# Mutating an antibody Fv against an archaeal HMA domain

The target was the HMA domain-containing protein of a Euryarchaeota archaeon.

Target sequence: MTTEHVLEVVGMTCGGCSARLQRVFMEKSGIISAEVDHEHGRAIIHADDSVTAHDIMEIVQSTGFDVK

Starting Fv, numbered sequentially along each chain (H: heavy, L: light; target residues unprefixed): VH: EVQLQQSGAELVKPGASVKLSCTASGFTFTSRSMHWVKQRPEQGLEWIGRINPSDGFARYDPKFQGKATITADTSSNSAYLQVSSLTSEDTAVYYCARDDEEIYVMEYWGQGTSVTVSS VL: DIQMTQTTSSLSASLGDRVTISCRASQDVDDDVNWYQQKPDGTVKLLIYYADNLASGVPSRFSGSGSGTDYSLTISNLEQEDVATYFCQQEYLGKLTFGGGTKLEIK

Backbone model:
């Protein structure tokens, strides 16, 4: 089973920022896909049901960005 | 000084398996992903997969799923690539590469390991 | 899968020339395009990351440009040590694919 997480991410100011965040998501077990849009400050994450919203938040914060 | 040192050339028979090694120094081994890349003679580069050494999670290109196995050993700062059921299509040079900690791009490359599959 | 196409497989130029190598992605890859140099001895080196950033230790005569689906690597003031094969590579959505390579020779 999969869950969609839609996040409003602050601090992404360039294309390289979204690439780094997307890359960090794809390194984590349980993440199926990550689409990061720096222009609109949005990330759409599909993950296993075992991945919590808290886990997603920690991943974003580990890259130096924040969630609104 | 970041260095990736790969194991020596292999001459192997069809149907066998081979396990290649890549030993890292000069950085924290678990902090970024390690990658394996294949280059067949007279052809371009193909990404095989990556491993997160901190937890051993590996992700593969679908073409290599079931063919390649990537592992890591944090006690030896080494990543490994095992290629199974070898055929002539597996004759190639295999590179390991490591992401840089700041730009998250494959900045560091090993010297390559030649594998020749012949009957 | 995202395909990276380098339509020019080989290129011949003179010392001191400016050359441009093109790469086209099959979809928008949000500038997540890198360029690599592979010397004849097999040594691989990162030149450009995120479309237009120069990697550490790379001479300033190398530059990258592009956006969306169209990307290019420019080498100004061509030198003998620039004889190599050049690959573009994308990592959008977590899968890495390379262009077919462009072999540069000095005539």
């Amino acid at each position: 089973m999969t869950t969609e997480h839609v996040l409003e991410v602050v601090g992404m100011t360039c294309g390289g920022c979204s690439a780094r965040l997307q890359r960090v998501f794809m390194e984590k077990s349980g993440i199926i896909s990550a689409e990061v849009d720096h222009e609109h400050g949005r990330a759409i994450i599909h993950a296993d049901d075992s991945v919590t919203a808290h886990d997603i938040m920690e991943i974003v914060q580990s890259t130096g960005f924040d969630v609104k | 000084e970041v260095q990736l040192q790969q194991s020596g050339a292999e001459l192997v028979k069809p149907g066998a398996s081979v396990k290649l090694s890549c030993t890292a120094s000069g950085f924290t081994f678990t902090s970024r992903s390690m990658h394996w890349v294949k280059q067949r003679p007279e052809q371009g580069l193909e990404w095989i997969g990556r491993i997160n050494p901190s937890d051993g999670f590996a992700r593969y290109d679908p073409k290599f799923q079931g063919k390649a196995t990537i592992t890591a050993d944090t006690s030896s700062n080494s990543a490994y690539l095992q290629v199974s059921s070898l055929t002539s299509e597996d004759t190639a040079v295999y590179y390991c590469a490591r992401d840089d900690e700041e730009i998250y791009v494959m900045e560091y490359w090993g010297q390559g390991t030649s594998v020749t599959v012949s009957s | 899968d995202i395909q990276m196409t380098q339509t020019t497989s080989s290129l011949s130029a003179s010392l001191g020339d400016r050359v441009t190598i093109s790469c086209r992605a099959s979809q928008d890859v949000d500038d997540d395009v890198n360029w690599y140099q592979q010397k004849p001895d097999g040594t691989v080196k990162l030149l450009i990351y995120y479309a237009d950033n120069l990697a550490s230790g790379v001479p300033s005569r190398f530059s990258g440009s592009g956006s969306g689906t169209d990307y290019s690597l420019t080498i100004s003031n061509l030198e003998q040590e620039d004889v190599a094969t050049y690959f573009c590579q994308q990592e959008y959505l977590g899968k890495l694919t390379f262009g077919g390579g462009t072999k540069l020779e000095i005539k």

Every structure and outcome below came from computational prediction, and no binding was measured.

## Step 1. H:Y104E

H:Y104, in CDR-H3, lay against the target's helical residues R20, R23 and V24, and its backbone hydrogen-bonded to R23. With glutamate here, predicted affinity decreased sharply, and no reliable binding pose emerged. Although an acid might seem suited to the nearby arginines, the site probably needed a nonpolar surface to cover V24 and the arginines' hydrocarbon stems.

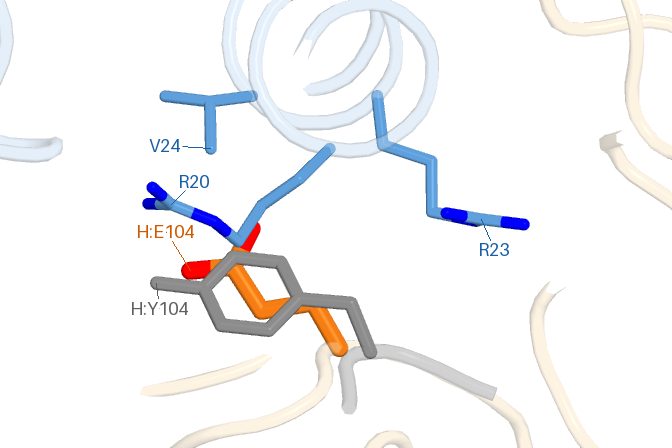
H:Y104E beside R20, R23 and V24, with the old side chain in gray, the new one in orange and target residues in blue. Only one of the repeated predictions is pictured each time, with dashes for its possible hydrogen bonds; the description keeps to bonds found in a majority of the models.

## Step 2. H:R32M, H:R50Y and H:N52D

H:R32 formed a salt bridge with E27, which H:R50 and H:N52 only grazed. The triple mutant was a far poorer predicted binder and could not be placed confidently on the target. Removing two positive charges and adding a negative one near E27 was plausibly unfavorable, though the mutations' separate effects were unknown.

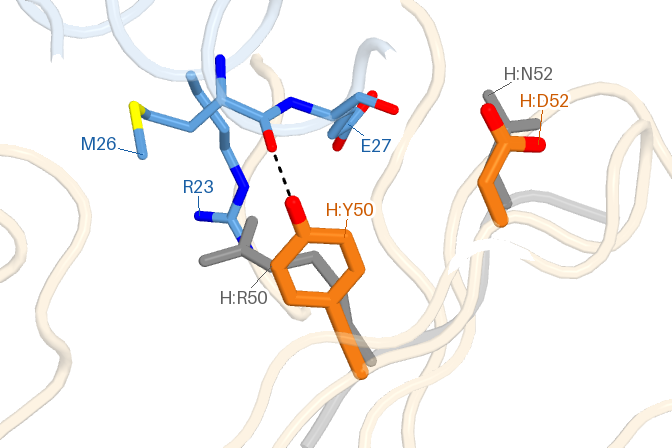
H:R50Y and H:N52D with R23, M26 and E27.

## Step 3. L:E91R

L:E91, in CDR-L3, rested against R23 and formed a salt bridge with it. The arginine variant was predicted to bind far worse, and its pose was uncertain. The charge reversal likely replaced attraction to R23 with repulsion.

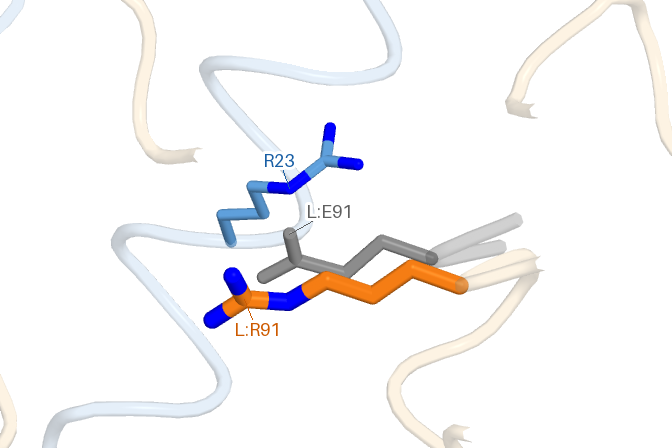
L:E91R with R23.

## Step 4. L:Y50R

The ring of L:Y50, in CDR-L2, covered G16 and A19. Predicted affinity decreased with arginine in its place. The pose shifted, and the new side chain kept contact only with G16. Such small residues leave a helix surface exposed, and a flat ring probably fitted it better than a flexible, charged chain.

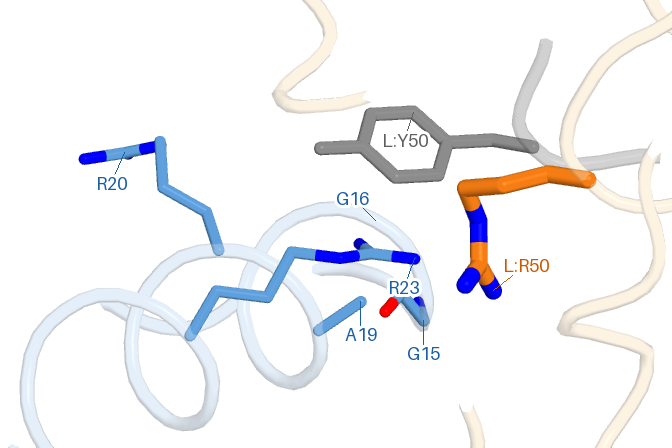
L:Y50R with G15, G16, A19, R20 and R23.

## Step 5. H:S33D

H:S33, in CDR-H1, hydrogen-bonded to E27. Aspartate left predicted affinity essentially unchanged, and the mutation was not kept. It lay against E27, bringing two negative charges together in place of the hydrogen bond. The contacts did not explain why this was tolerated.

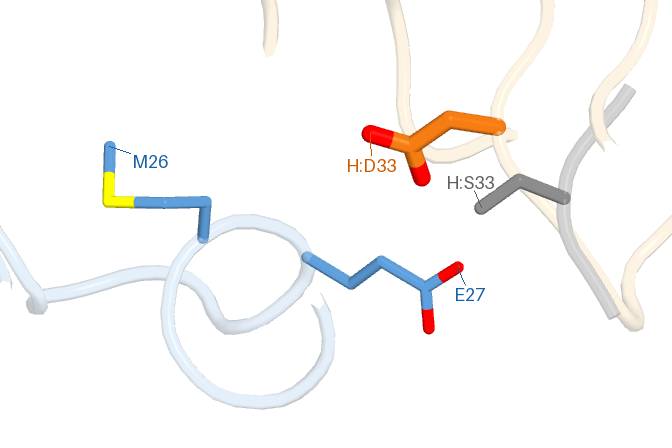
H:S33D with M26 and E27.

## Step 6. H:F57L

H:F57, in CDR-H2, lay across E27, K28 and S29, where the target's helix runs into a loop. The leucine variant was a poorer predicted binder. Leucine made no lasting contact and the pose moved, costing the H:R32 salt bridge to E27 and the contact between H:R59 and the side of M26. Hydrophobicity alone apparently could not replace the ring's breadth and reach.

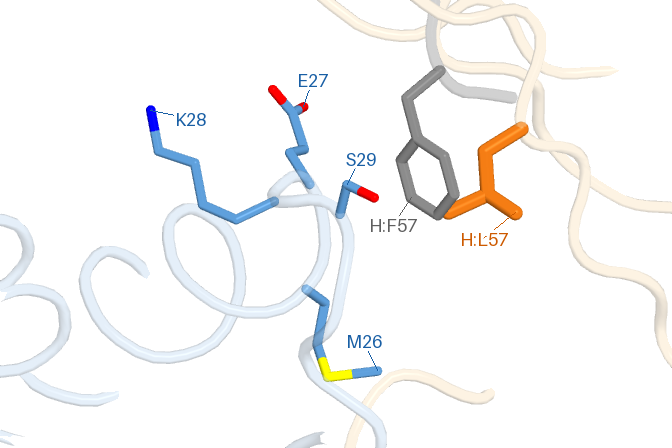
H:F57L with M26, E27, K28 and S29.

## Step 7. H:F57S

The same phenylalanine, spanning E27 to S29, was changed to serine. This variant was predicted to bind worse than the best design so far, still the starting Fv. Serine did not engage the target, and the H:R32 salt bridge again disappeared. L:D30 gained hydrogen bonds to H38 but came near the like-charged D37. Both replacements suggested that the ring helped hold the heavy chain against E27.

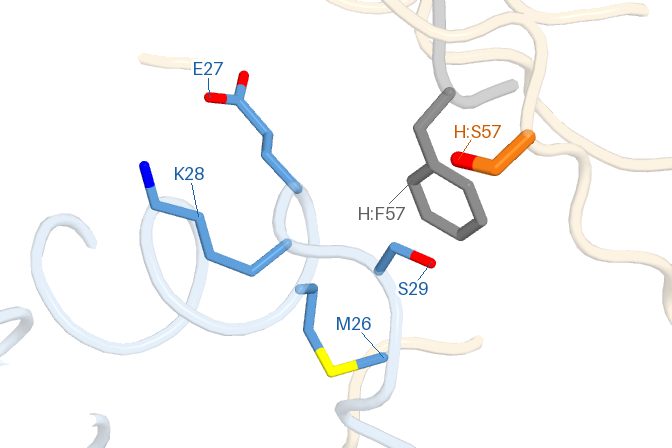
H:F57S with M26, E27, K28 and S29.

## Step 8. H:A58T, H:E107A, L:D52S and L:K95G

None of these four residues was in steady contact with the target. Together, the mutations decreased predicted affinity. The replacements also stayed clear of the target, but H:R32 lost its salt bridge, while H:Y104 reached E27 and L:D30 hydrogen-bonded to H38. An indirect effect on loop shape was possible, with no single mutation identifiable as the cause.

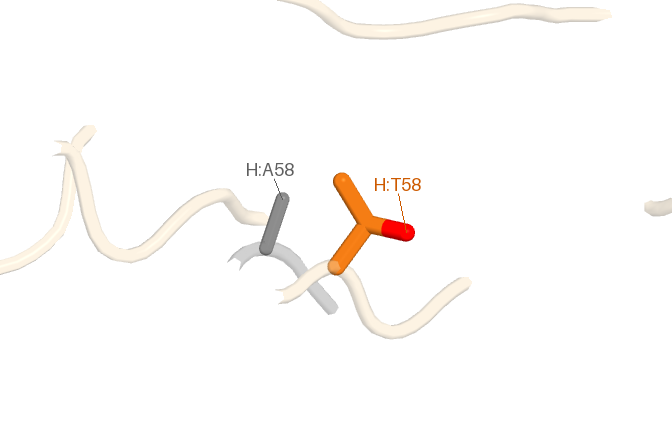
H:A58T, with no target residue near enough to draw.

## Step 9. H:S31D, H:A58T and L:G94I

H:S31 and H:A58 had no persistent target contacts, and L:G94 just brushed Q22 and M26. The combination was predicted to bind far worse, yielding no dependable pose. A branched side chain replacing glycine could have crowded the interface or distorted CDR-L3, but the other mutations could also have contributed.

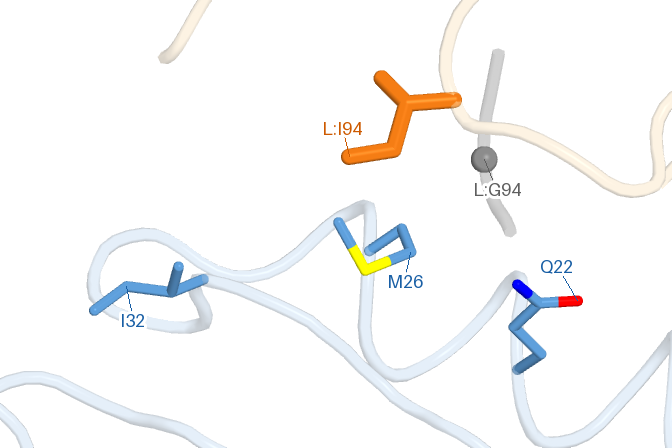
L:G94I with Q22, M26 and I32.

## Step 10. H:R50K

H:R50 made only marginal contact with E27. The lysine variant was predicted to bind about as well and was not adopted. Lysine lightly touched R23, M26 and E27. Elsewhere, the L:E91 backbone hydrogen-bonded to Q22, and L:Y92 met E35 and hydrogen-bonded to it. Keeping the positive charge may have made this peripheral change easy to accommodate.

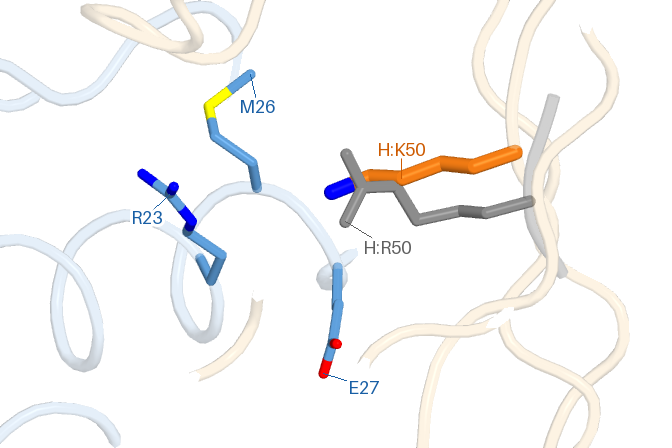
H:R50K with R23, M26 and E27.

## Step 11. H:R59L

H:R59, in CDR-H2, lay against M26 and hydrogen-bonded to the backbones of M26 and I31. With leucine, predicted affinity increased, and this became the best design so far.

Leucine itself made no steady contact, but the charged pairs rearranged. H:R50 replaced H:R32 as the salt-bridge partner of E27, and H:D99 replaced L:D32 at R23. L:Y92 also gained a hydrogen bond to E35. The improvement probably came from this wider adjustment and may have depended on the surrounding sequence.

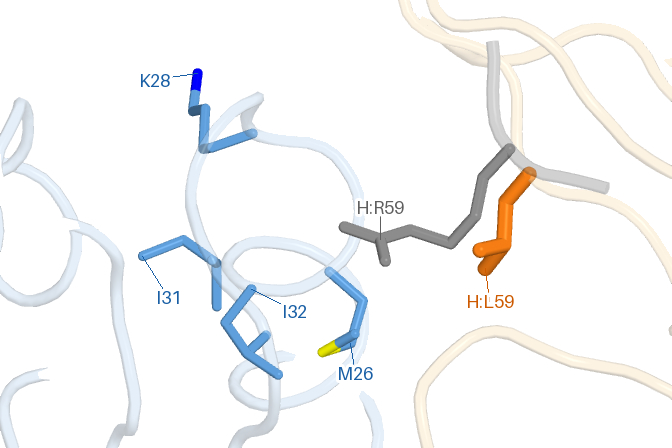
H:R59L with M26, K28, I31 and I32.

## Step 12. H:Y104L

In the design carrying H:R59L, H:Y104 still covered R20, R23 and V24 and hydrogen-bonded to R23 through its backbone. Substituting leucine gave a poorer predicted binder. It retained the hydrogen bond and both arginine contacts but lost V24. In this setting, the shorter side chain seemed to cover the patch incompletely.

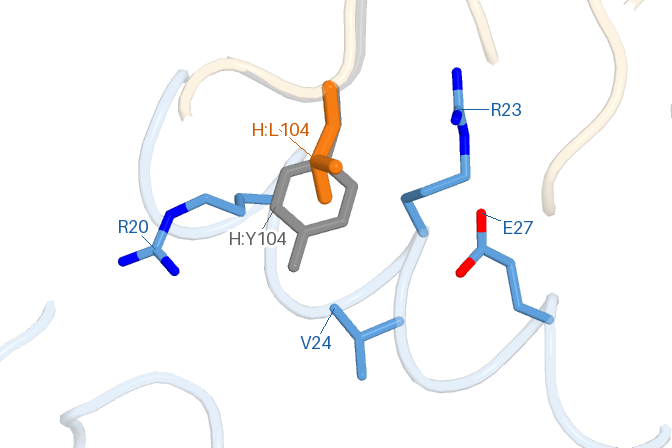
H:Y104L with R20, R23, V24 and E27.

## Step 13. H:A58T, L:V33L and L:L93Q

H:A58 and L:V33 had no stable target contacts. L:L93 lay against M26, S33 and A34, with a backbone hydrogen bond to Q22. The triple mutant was a better predicted binder, and all three mutations were carried forward alongside H:R59L.

L:Q93 gave up M26, kept the other contacts, and added hydrogen bonds to E35 and the A34 backbone. An amide suits the exposed polar groups of a strand, making glutamine a plausible contributor. H:T58 and L:L33 remained out of contact, but indirect effects could not be excluded.

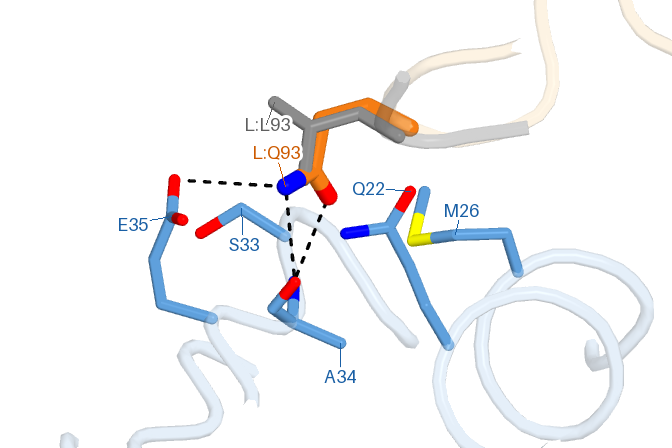
L:L93Q with Q22, M26, S33, A34 and E35.

## Step 14. H:L59R, H:Y104L, H:E107A and L:Y92D

H:L59 only skimmed M26, and H:E107 had no steady contact. H:Y104 held its patch on R20, R23 and V24, while L:Y92 leaned on E35 and hydrogen-bonded to it. The variant was predicted to bind better and became the best design so far, with all four mutations kept.

The restored H:R59 again hydrogen-bonded to the M26 and I31 backbones. H:R32 took the E27 salt bridge back from H:R50, and H:S33 added a backbone hydrogen bond to E27. H:L104 now reached V24 as well as both arginines, keeping the backbone bond to R23. L:D92 left E35 and only grazed Q22, and H:A107 stayed out of contact.

No mutation could be credited alone. However, both H:R59 and H:L104 had been disfavored in earlier single comparisons, so their value apparently depended on the rest of the design.

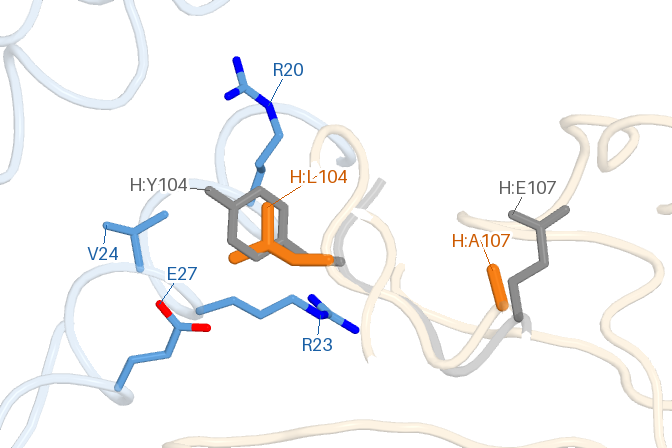
H:Y104L and H:E107A with R20, R23, V24 and E27.

## Step 15. H:S33N, H:R50H and H:F57R

H:S33 hydrogen-bonded to E27 through both side chain and backbone, H:R50 lay at the edge of E27, and H:F57 covered E27 to S29. Predicted affinity decreased greatly with these three mutations.

H:N33 made only faint contact with E27, and H:H50 made no steady contact. H:R57 touched S29 and hydrogen-bonded to the E27 backbone. H:R59 lost its bonds to the target's backbone and H:L104 lost R20, although L:D30 gained a hydrogen bond to S18. Loss of the ring was a likely contributor, consistent with steps 6 and 7, but was not isolated here.

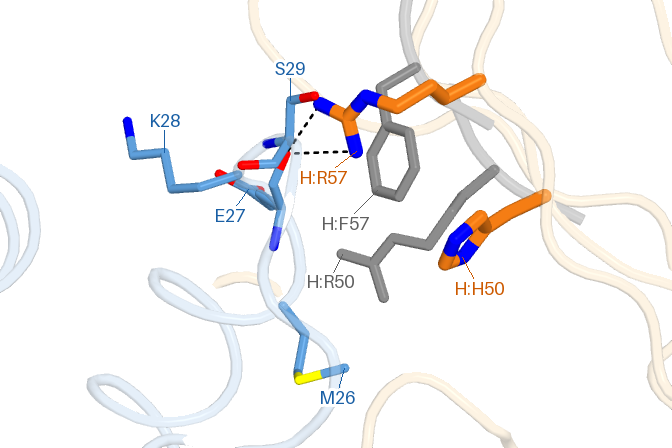
H:F57R and H:R50H with M26, E27, K28 and S29.

## What the target wants from a binder

The best design overall came from step 14. It was predicted to bind far better than the starting Fv, with a confidently modelled interface, and differed from it by H:A58T, H:Y104L, H:E107A, L:V33L, L:Y92D and L:L93Q.

Final sequence: VH: EVQLQQSGAELVKPGASVKLSCTASGFTFTSRSMHWVKQRPEQGLEWIGRINPSDGFTRYDPKFQGKATITADTSSNSAYLQVSSLTSEDTAVYYCARDDEEILVMAYWGQGTSVTVSS VL: DIQMTQTTSSLSASLGDRVTISCRASQDVDDDLNWYQQKPDGTVKLLIYYADNLASGVPSRFSGSGSGTDYSLTISNLEQEDVATYFCQQEDQGKLTFGGGTKLEIK

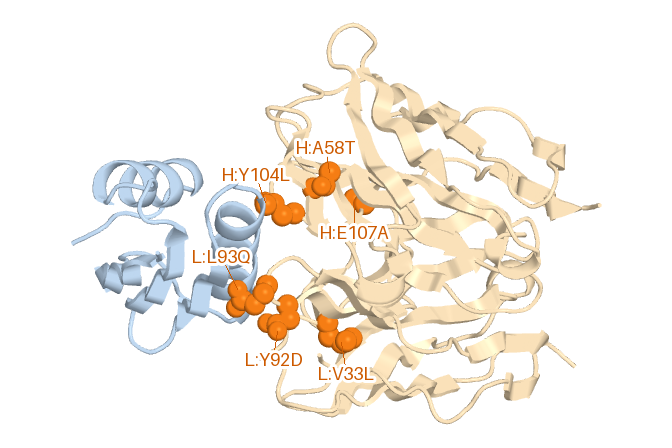
The final complex, with the target in pale blue, the binder in pale orange and side chains differing from the start as orange spheres.

The predictions favored complementary charges at two points on the target's helix. R23 paired with the acidic L:E91 and L:D32. E27 took a salt bridge from H:R32 and hydrogen bonds from H:S33 and, at its backbone, H:N52, while tolerating H:D99 nearby.

They also favored broad nonpolar surfaces: an aromatic ring at H:57 over E27 to S29, another at L:50 over G16 and A19, and tyrosine or leucine at H:104, with leucine favored only in a setting where it reached V24.

Around the edges, the final model used polar side chains. L:Q93 bonded to the A34 backbone, L:D30 to H38, and H:R59 to the M26 and I31 backbones, though that arginine was not essential.

The predictions argued against an acid at H:104, a positive charge at L:91, arginine at L:50, and giving up the ring at H:57. Less certainly, they disfavored stripping positive charge from around E27 or adding bulk at L:94.